Replacements at the interface between an antibody Fv and a DUF4926 domain-containing protein

Target, a DUF4926 domain-containing protein from Pseudomonadota: MKPKINDVVRLICDMLGESLQAGALGVVVEEHSYPEEAYEIEFSSENGKTIAQLALLPNQFVLIAV
Starting antibody Fv, heavy (VH) and light (VL) chains: VH: QVQLQESGPGLVKPSETLSLTCTVSGGSINSRRNDWGWIRQPPGKGLEWIGSIYYGGLTFYNPSLKSRVTISVDTSKNQFSLKMNSMTAADTAVYYCARTDIGVIYDGKPQILVTITYWGQGTLVTVSS VL: QSALTQPPSVSGAPGQRVAISCTGSSANIDAGSFFHWYQQLPRTAPKLLIYGNNKRPSGVPDRFSGSQSGTSASLVITGLQPEDEADYFCQSYDLRLNRFVFGTGTKVTVL

Computed backbone of the complex, before any changes:
Amino acid sequence: MKPKINDVVRLICDMLGESLQAGALGVVVEEHSYPEEAYEIEFSSENGKTIAQLALLPNQFVLIAV
Amino acid sequence: QVQLQESGPGLVKPSETLSLTCTVSGGSINSRRNDWGWIRQPPGKGLEWIGSIYYGGLTFYNPSLKSRVTISVDTSKNQFSLKMNSMTAADTAVYYCARTDIGVIYDGKPQILVTITYWGQGTLVTVSS
Amino acid sequence: QSALTQPPSVSGAPGQRVAISCTGSSANIDAGSFFHWYQQLPRTAPKLLIYGNNKRPSGVPDRFSGSQSGTSASLVITGLQPEDEADYFCQSYDLRLNRFVFGTGTKVTVL
């Protein structure tokens, strides 16, 4: 099943430049199809403040909740 | 219904390693919405989270315990385990295994919440000579 | 170490209202965080009582309610019953660090 906007995902790779470790939970905020399938994922603190927003490939995360 | 059961020794000698196993029944440990955790409670004291494991192998540890804790999963047996080195009297506690749920509340946008929905019965581990 | 402060004990007579505070600090809890509550009856494992600040799982009586303000939360028991005598723990989760944060626990005594 493809990720959709508002789906919850878990990062499976470290993103050290963003101070994010594998396991971080985020939300899909945008979908991209060009040049390849990718997703904009927002990682937030508990109160909704954005920590980072990254374009990720499907092999860099797993889908948690739809 | 999901059930969790701790197994392992109730008595550990100082400086030795504690090994506990949690058997999951009534549900699969292979779940993207769940982490599997260990929590302890010294007699008459509060709850201390030890660590959790996602079935794909990612682990999360309490930093005060990380140097001596390993959590692992055996998906073929529907089990996960705790290993804690260098036990002392301060480690005497009831040890619980637990299922963590990653949930979503939709209030204008998705908001993530993380809870413990199932606890094992707990097993007392005493560290004594 | 625990980051959420609760009173060590509260008490009430049957039928009374009791409230349990759960106080975070800006060092460990962001304002607007979700709080969850567990009931631990004597010599038993904890059980989820309230989640998402104010939601009750199936089977939890409506005399249990929760609320959140800033970095703090409150659990209220109305119509206190003898079977409510237990320890109560609040919990939050640090999404950035993937860590559980538990409260210090409150013993409720029914007089």

All structures were computed models, and each effect on binding was calculated from the modelled interface, not measured. Whether any of these designs binds is unknown. Binder residues carry the prefix H: or L: and are numbered sequentially along each chain; target residues carry no prefix.

The site combined apolar strand residues (Val8, Leu25, Val27, Ile51), a basic residue (Arg10), and loops containing Glu46, Asn47 and Ile64. In the starting model, H:Asp35 formed a salt bridge with Arg10, while H:Ile102, H:Val104, H:Pro110 and H:Ile112 of CDR-H3 covered the strands. The light chain reached Glu46, Asn47 and Ile51. Each variant was compared with the parent, the best design up to that point.

1. The first variant combined H: aspartate 35 to glutamine (CDR-H1) with L: alanine 31 to glycine (CDR-L1). H:Asp35 held the salt bridge to Arg10, and L:Ala31 made a backbone hydrogen bond to Asn47. The variant scored below the parent, which was retained. H:Gln35 kept only a hydrogen bond to Arg10, and L:Gly31 had little contact with Asn47. Loss of the charge pair probably contributed, but the two replacements were not separated.

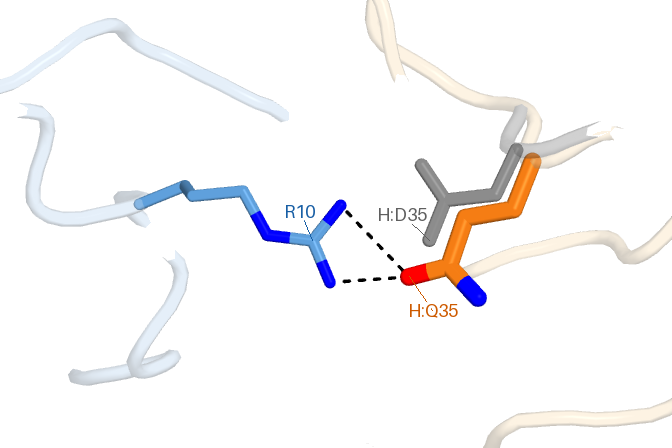
H: aspartate 35 to glutamine beside target Arg10, with the old side chain in gray, the new one in orange and the target in blue. Here and below, any dashes link polar atoms that lie close in one sampled model; the text goes by what most predictions agree on, which may be fewer bonds.

2. Two light-chain replacements followed: L: serine 33 to glycine (CDR-L1), which had grazed Glu46, and L: aspartate 94 to lysine (CDR-L3), which had no steady contact. Together they were predicted to be tolerated, with no real change, and the parent stayed. L:Lys94 gained a salt bridge with Glu46, as opposite charges allow, while L:Gly33 touched the loop only lightly. An exposed salt bridge may add little net binding.

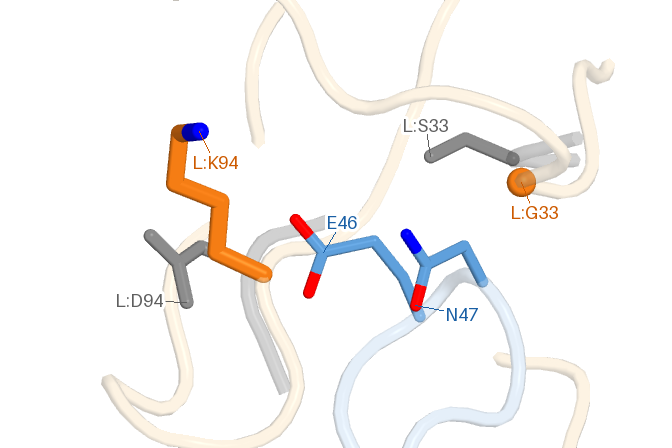
L: serine 33 to glycine and L: aspartate 94 to lysine, with target Glu46 and Asn47.

3. This variant paired L: aspartate 30 to phenylalanine (CDR-L1) with L: asparagine 98 to aspartate (CDR-L3). L:Asp30 had packed against Asn47; L:Asn98 had made slight contact with Arg10, Gly23 and Ala24. Predicted binding was weaker, and neither replacement was kept. L:Phe30 lost steady contact with the target, and L:Asp98 only skimmed Gly23, Ala24 and Leu25. A charged group may suit that largely apolar patch poorly, although L:Phe30 could equally account for the loss.

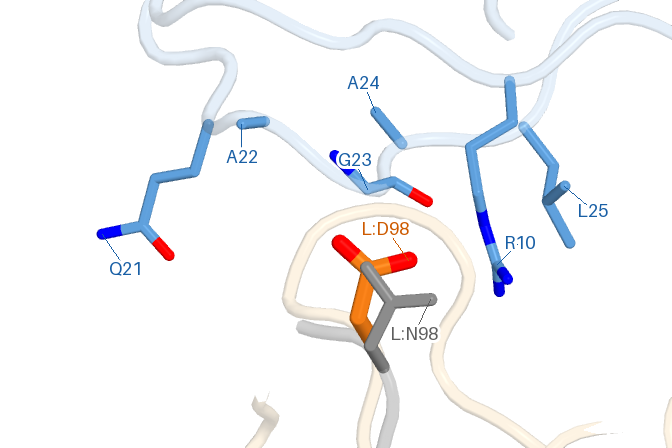
L: asparagine 98 to aspartate, with target Arg10, Gln21, Ala22, Gly23, Ala24 and Leu25.

4. H: phenylalanine 60 to histidine (CDR-H2) was combined with L: serine 33 to glutamate. H:Phe60 had packed on Arg10 and Gly23, and L:Ser33 had brushed Glu46. The score was essentially level with the parent, which remained in place. H:His60 retained only a marginal contact with Gln21, whereas L:Glu33 packed on Glu46 and Asn47 and H:Tyr54 moved onto Arg10 and Gly23. These gains may have offset the lost phenylalanine packing.

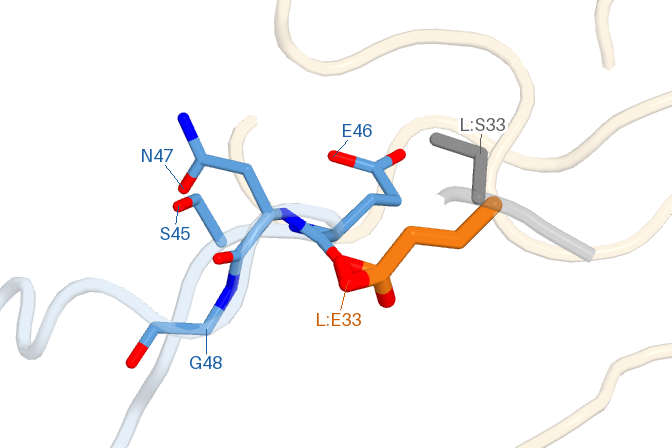
L: serine 33 to glutamate, with target Ser45, Glu46, Asn47 and Gly48.

5. Here H: tyrosine 54 to proline (CDR-H2) accompanied H: valine 104 to isoleucine (CDR-H3). H:Tyr54 had lightly touched Arg10 and Val62, and H:Val104 had packed on Val8. The pair was predicted to be severely damaging, and the parent was unchanged. The contacts do not explain this: H:Pro54 packed on Arg10, H:Ile104 still packed on Val8, and H:Lys109 even gained a salt bridge with Glu42. Proline's rigidity may have disturbed the loop.

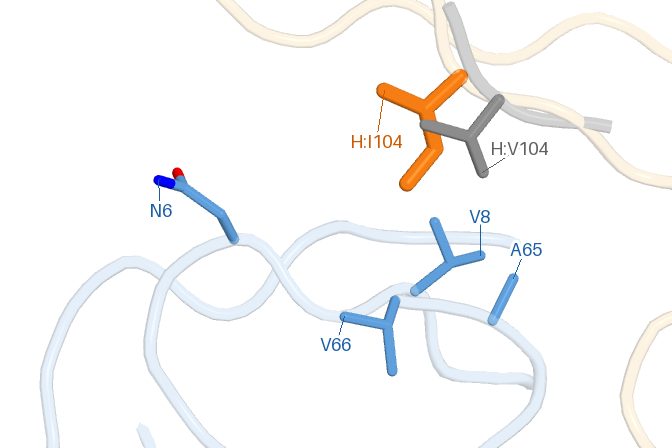
H: valine 104 to isoleucine, with target Asn6, Val8, Ala65 and Val66.

6. Two neighbors in CDR-L3 were replaced: L: leucine 95 to isoleucine, originally packed on Glu46, and L: arginine 96 to glycine, originally packed on Ile51. The variant scored below the parent and was set aside. L:Ile95 packed on Leu25 and Glu46, and L:Gly96 made a backbone hydrogen bond to Gln21, but the packing on Ile51 was gone. Losing the arginine side chain may have contributed.

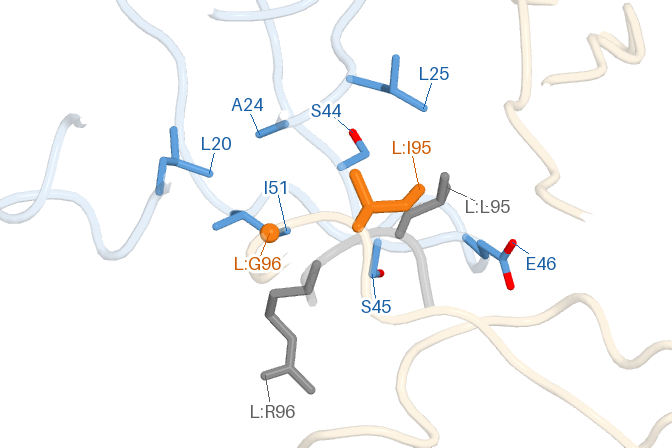
L: leucine 95 to isoleucine and L: arginine 96 to glycine, with target Leu20, Ala24, Leu25, Ser44, Ser45, Glu46 and Ile51.

7. In CDR-H1, H: arginine 32 to serine was joined by H: asparagine 34 to tyrosine. H:Arg32 had grazed Leu63 and Ile64; H:Asn34 had no steady contact. Predicted binding was about equal to that of the parent, which was kept. H:Ser32 formed a hydrogen bond to the backbone of Leu63, H:Tyr34 remained without steady contact, and H:Arg33 lost its packing on Ile64. The gain and loss may have balanced.

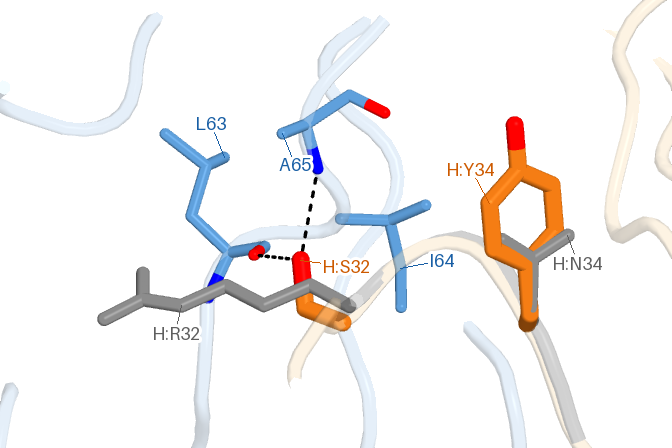
H: arginine 32 to serine and H: asparagine 34 to tyrosine, with target Leu63, Ile64 and Ala65.

8. L: leucine 95 to phenylalanine was tested with L: arginine 96 to glycine, the old residues again packing on Glu46 and Ile51, respectively. The pair was predicted to be tolerated, at a level similar to the parent, and was not carried forward. L:Phe95 packed on Leu25 and Glu46, while L:Gly96 hardly met Ile51. Since variant 6 differed only in having isoleucine at 95, the larger aromatic ring may have compensated better for the missing arginine.

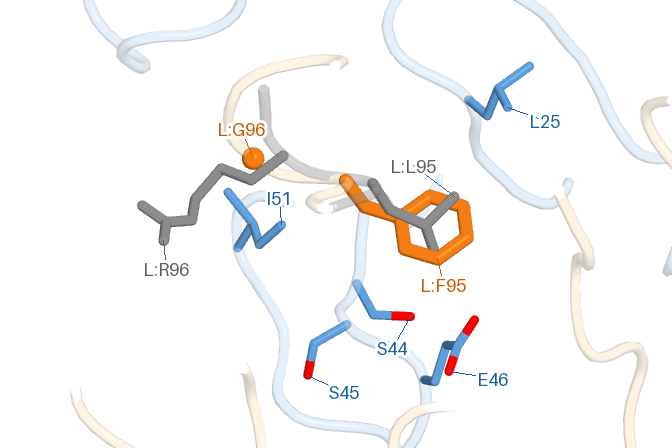
L: leucine 95 to phenylalanine and L: arginine 96 to glycine, with target Leu25, Ser44, Ser45, Glu46 and Ile51.

9. H: phenylalanine 60 to leucine was combined with L: asparagine 98 to histidine. The phenylalanine had packed on Arg10 and Gly23, and the asparagine had made only slight contact nearby. The variant scored below the parent, which stood. H:Leu60 touched Ala22 and Gly23 weakly, although L:His98 packed on Gly23 and Ala24. The smaller side chain at H:60 may have cost packing, but histidine there was tolerated in variant 4, so the cause remains open.

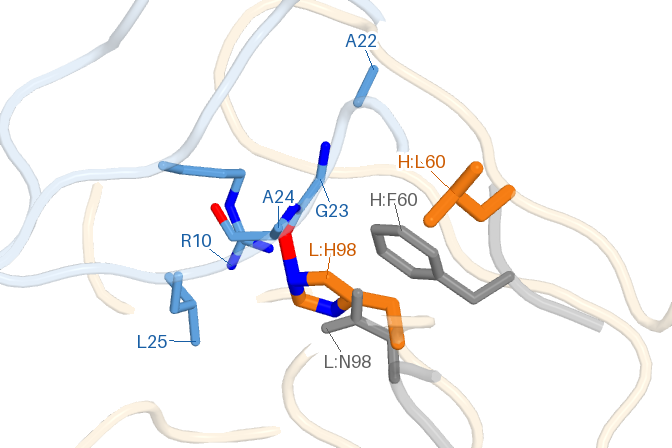
L: asparagine 98 to histidine and H: phenylalanine 60 to leucine, with target Arg10, Ala22, Gly23, Ala24 and Leu25.

10. A single replacement, L: asparagine 98 to leucine, was made at the position that had only skimmed Arg10, Gly23 and Ala24. Predicted binding was stronger, and L:Leu98 entered the parent. The new side chain packed on Gln21, Gly23 and Ala24. An apolar residue probably suits this small, mostly uncharged surface better than polar asparagine.

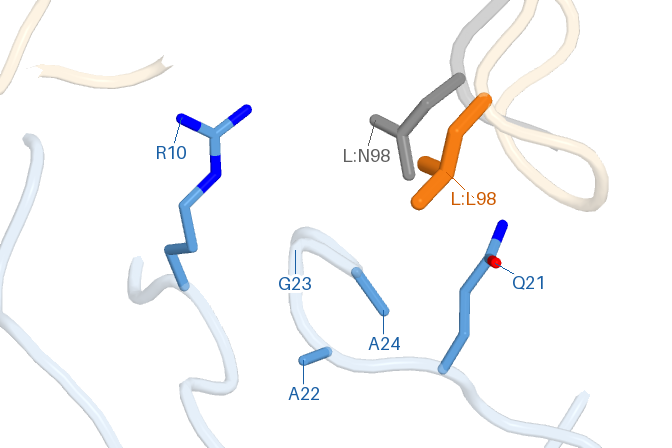
L: asparagine 98 to leucine, with target Arg10, Gln21, Ala22, Gly23 and Ala24.

11. H: arginine 32 to serine returned, now with H: glutamine 111 to arginine (CDR-H3). H:Arg32 had slight contact with Leu63 and Ile64, and H:Gln111 had none that was steady. The pair was predicted to be advantageous, and both replacements joined the parent. H:Ser32 packed on Ile64 and hydrogen-bonded to the backbone of Ala65; H:Arg111 did likewise to the backbone of Glu46 and packed on Asn47. H:Lys109 also gained a salt bridge with Glu42. Added basic character near acidic residues may have helped, but the pair was not separated.

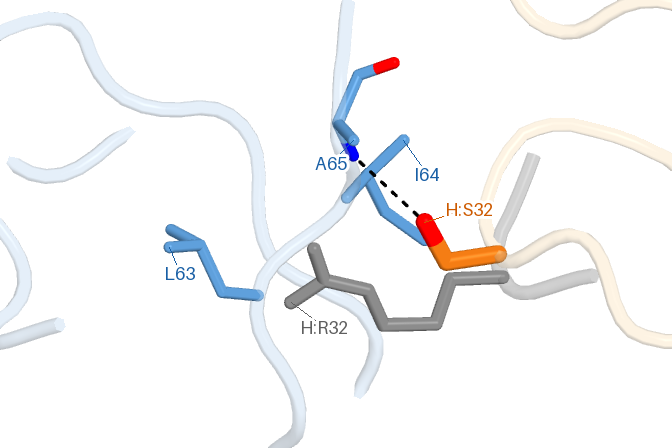
H: arginine 32 to serine, with target Leu63, Ile64 and Ala65.

12. H: aspartate 35 to glutamate was tested alone, the aspartate having formed the salt bridge with Arg10. The variant scored below the parent, so aspartate was retained. H:Glu35 preserved the salt bridge, but H:Ser32 lost its hydrogen bond to Ala65 and H:Lys109 its packing on Gly48. Charge was conserved, so the longer side chain may have fitted less well.

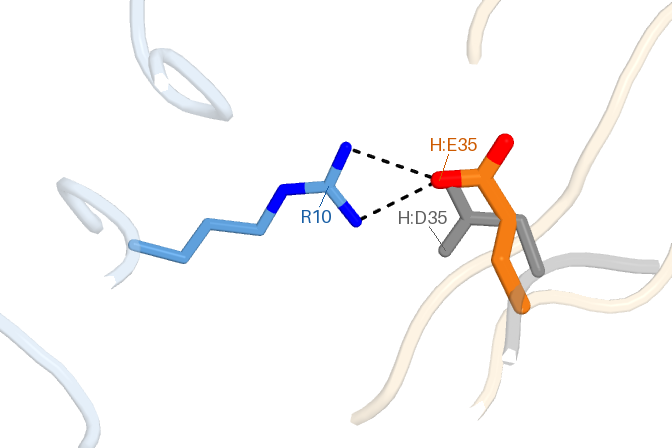
H: aspartate 35 to glutamate, with target Arg10.

13. Both L: leucine 95 to glycine and L: leucine 98 to glycine were introduced. L:Leu95 had packed on Ser45 and Glu46, and L:Leu98 on Gln21, Gly23 and Ala24. Predicted binding was much weaker, and the parent was kept. L:Gly95 barely reached Ala24 and Leu25, and L:Gly98 had no steady contact. Removing two apolar side chains probably explains much of the drop, without showing which mattered more.

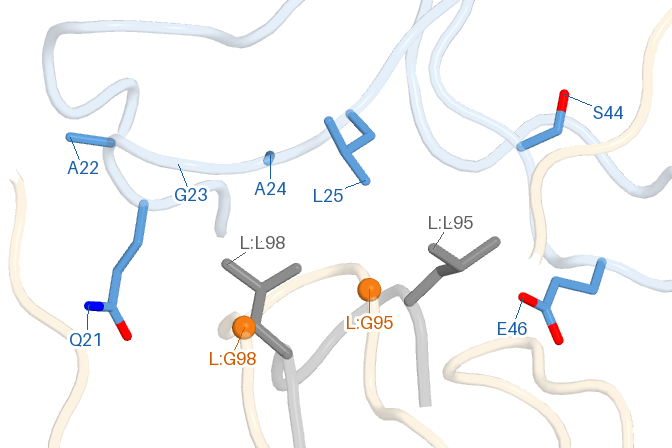
L: leucine 95 to glycine and L: leucine 98 to glycine, with target Gln21, Ala22, Gly23, Ala24, Leu25, Ser44 and Glu46.

14. L: leucine 95 to phenylalanine was examined alone, starting from leucine packed on Ser45 and Glu46. It was predicted to be neutral, and leucine stayed in the parent. L:Phe95 packed on the same two residues, while H:Lys109 lost its salt bridge with Glu42 and its packing on Gly48. Either bulky apolar side chain apparently serves here.

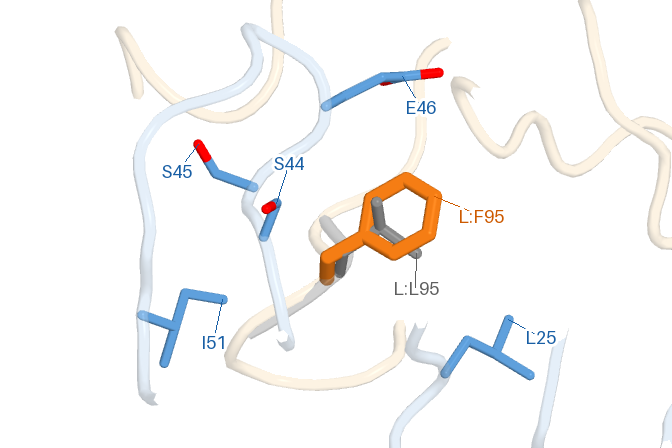
L: leucine 95 to phenylalanine, with target Leu25, Ser44, Ser45, Glu46 and Ile51.

15. H: tyrosine 106 to arginine (CDR-H3) was paired with L: aspartate 30 to glutamate. H:Tyr106 had no steady contact; L:Asp30 hydrogen-bonded to Ser45 and packed on Asn47, but lay near the like charge of Glu46. The variant scored above the parent, and both replacements were adopted. H:Arg106 hydrogen-bonded to the backbone of Asn6 and Val66, and L:Glu30 kept its bond to Ser45. The new arginine contacts may have contributed most, though the pair was not separated.

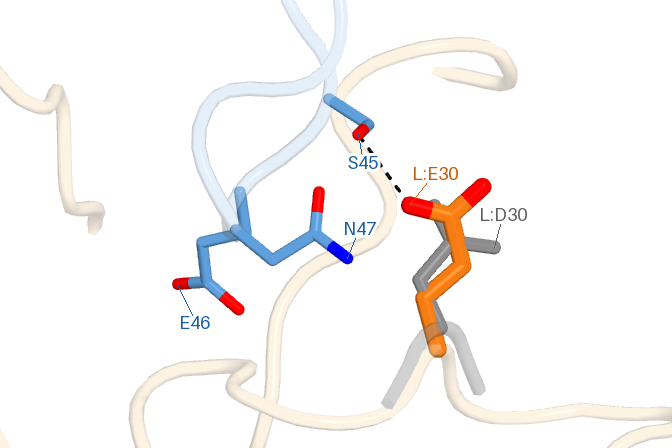
L: aspartate 30 to glutamate, with target Ser45, Glu46 and Asn47.

Variant 15 was the overall best, with predicted binding far stronger than that of the starting design. It carried H:Ser32, H:Arg106, H:Arg111, L:Glu30 and L:Leu98.

Final antibody Fv, heavy and light chains: VH: QVQLQESGPGLVKPSETLSLTCTVSGGSINSSRNDWGWIRQPPGKGLEWIGSIYYGGLTFYNPSLKSRVTISVDTSKNQFSLKMNSMTAADTAVYYCARTDIGVIRDGKPRILVTITYWGQGTLVTVSS VL: QSALTQPPSVSGAPGQRVAISCTGSSANIEAGSFFHWYQQLPRTAPKLLIYGNNKRPSGVPDRFSGSQSGTSASLVITGLQPEDEADYFCQSYDLRLLRFVFGTGTKVTVL

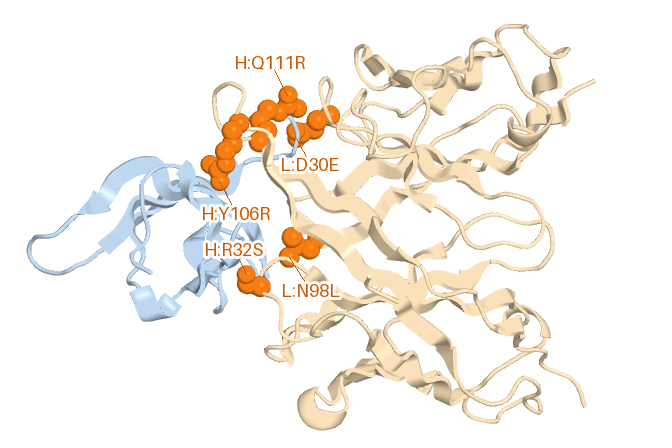
The whole final complex, with the target in pale blue, the binder in pale orange and the side chains that differ from the start as orange spheres.

What this target wants from a binder, as far as the predictions show, is an apolar core with well-placed charges around it. At Arg10, they favored aspartate at H:35; glutamate scored lower alone, as did glutamine in a pair. Beside Gly23 and Ala24, leucine at L:98 was favored over asparagine, while aspartate and histidine appeared only in weaker pairs. L:95 suited leucine or phenylalanine; glycine at both L:95 and L:98 should be avoided. Arginines at H:106 and H:111 could reach target backbone, and serine at H:32 was compatible with the best design, but their separate contributions are unresolved. Proline at H:54 is best avoided, with the caution that it was tested only alongside H:Ile104. H:Ile102, H:Pro110 and H:Ile112 packed on the apolar strands in the final model; they were never varied, so keeping them is a sensible default rather than a tested lesson.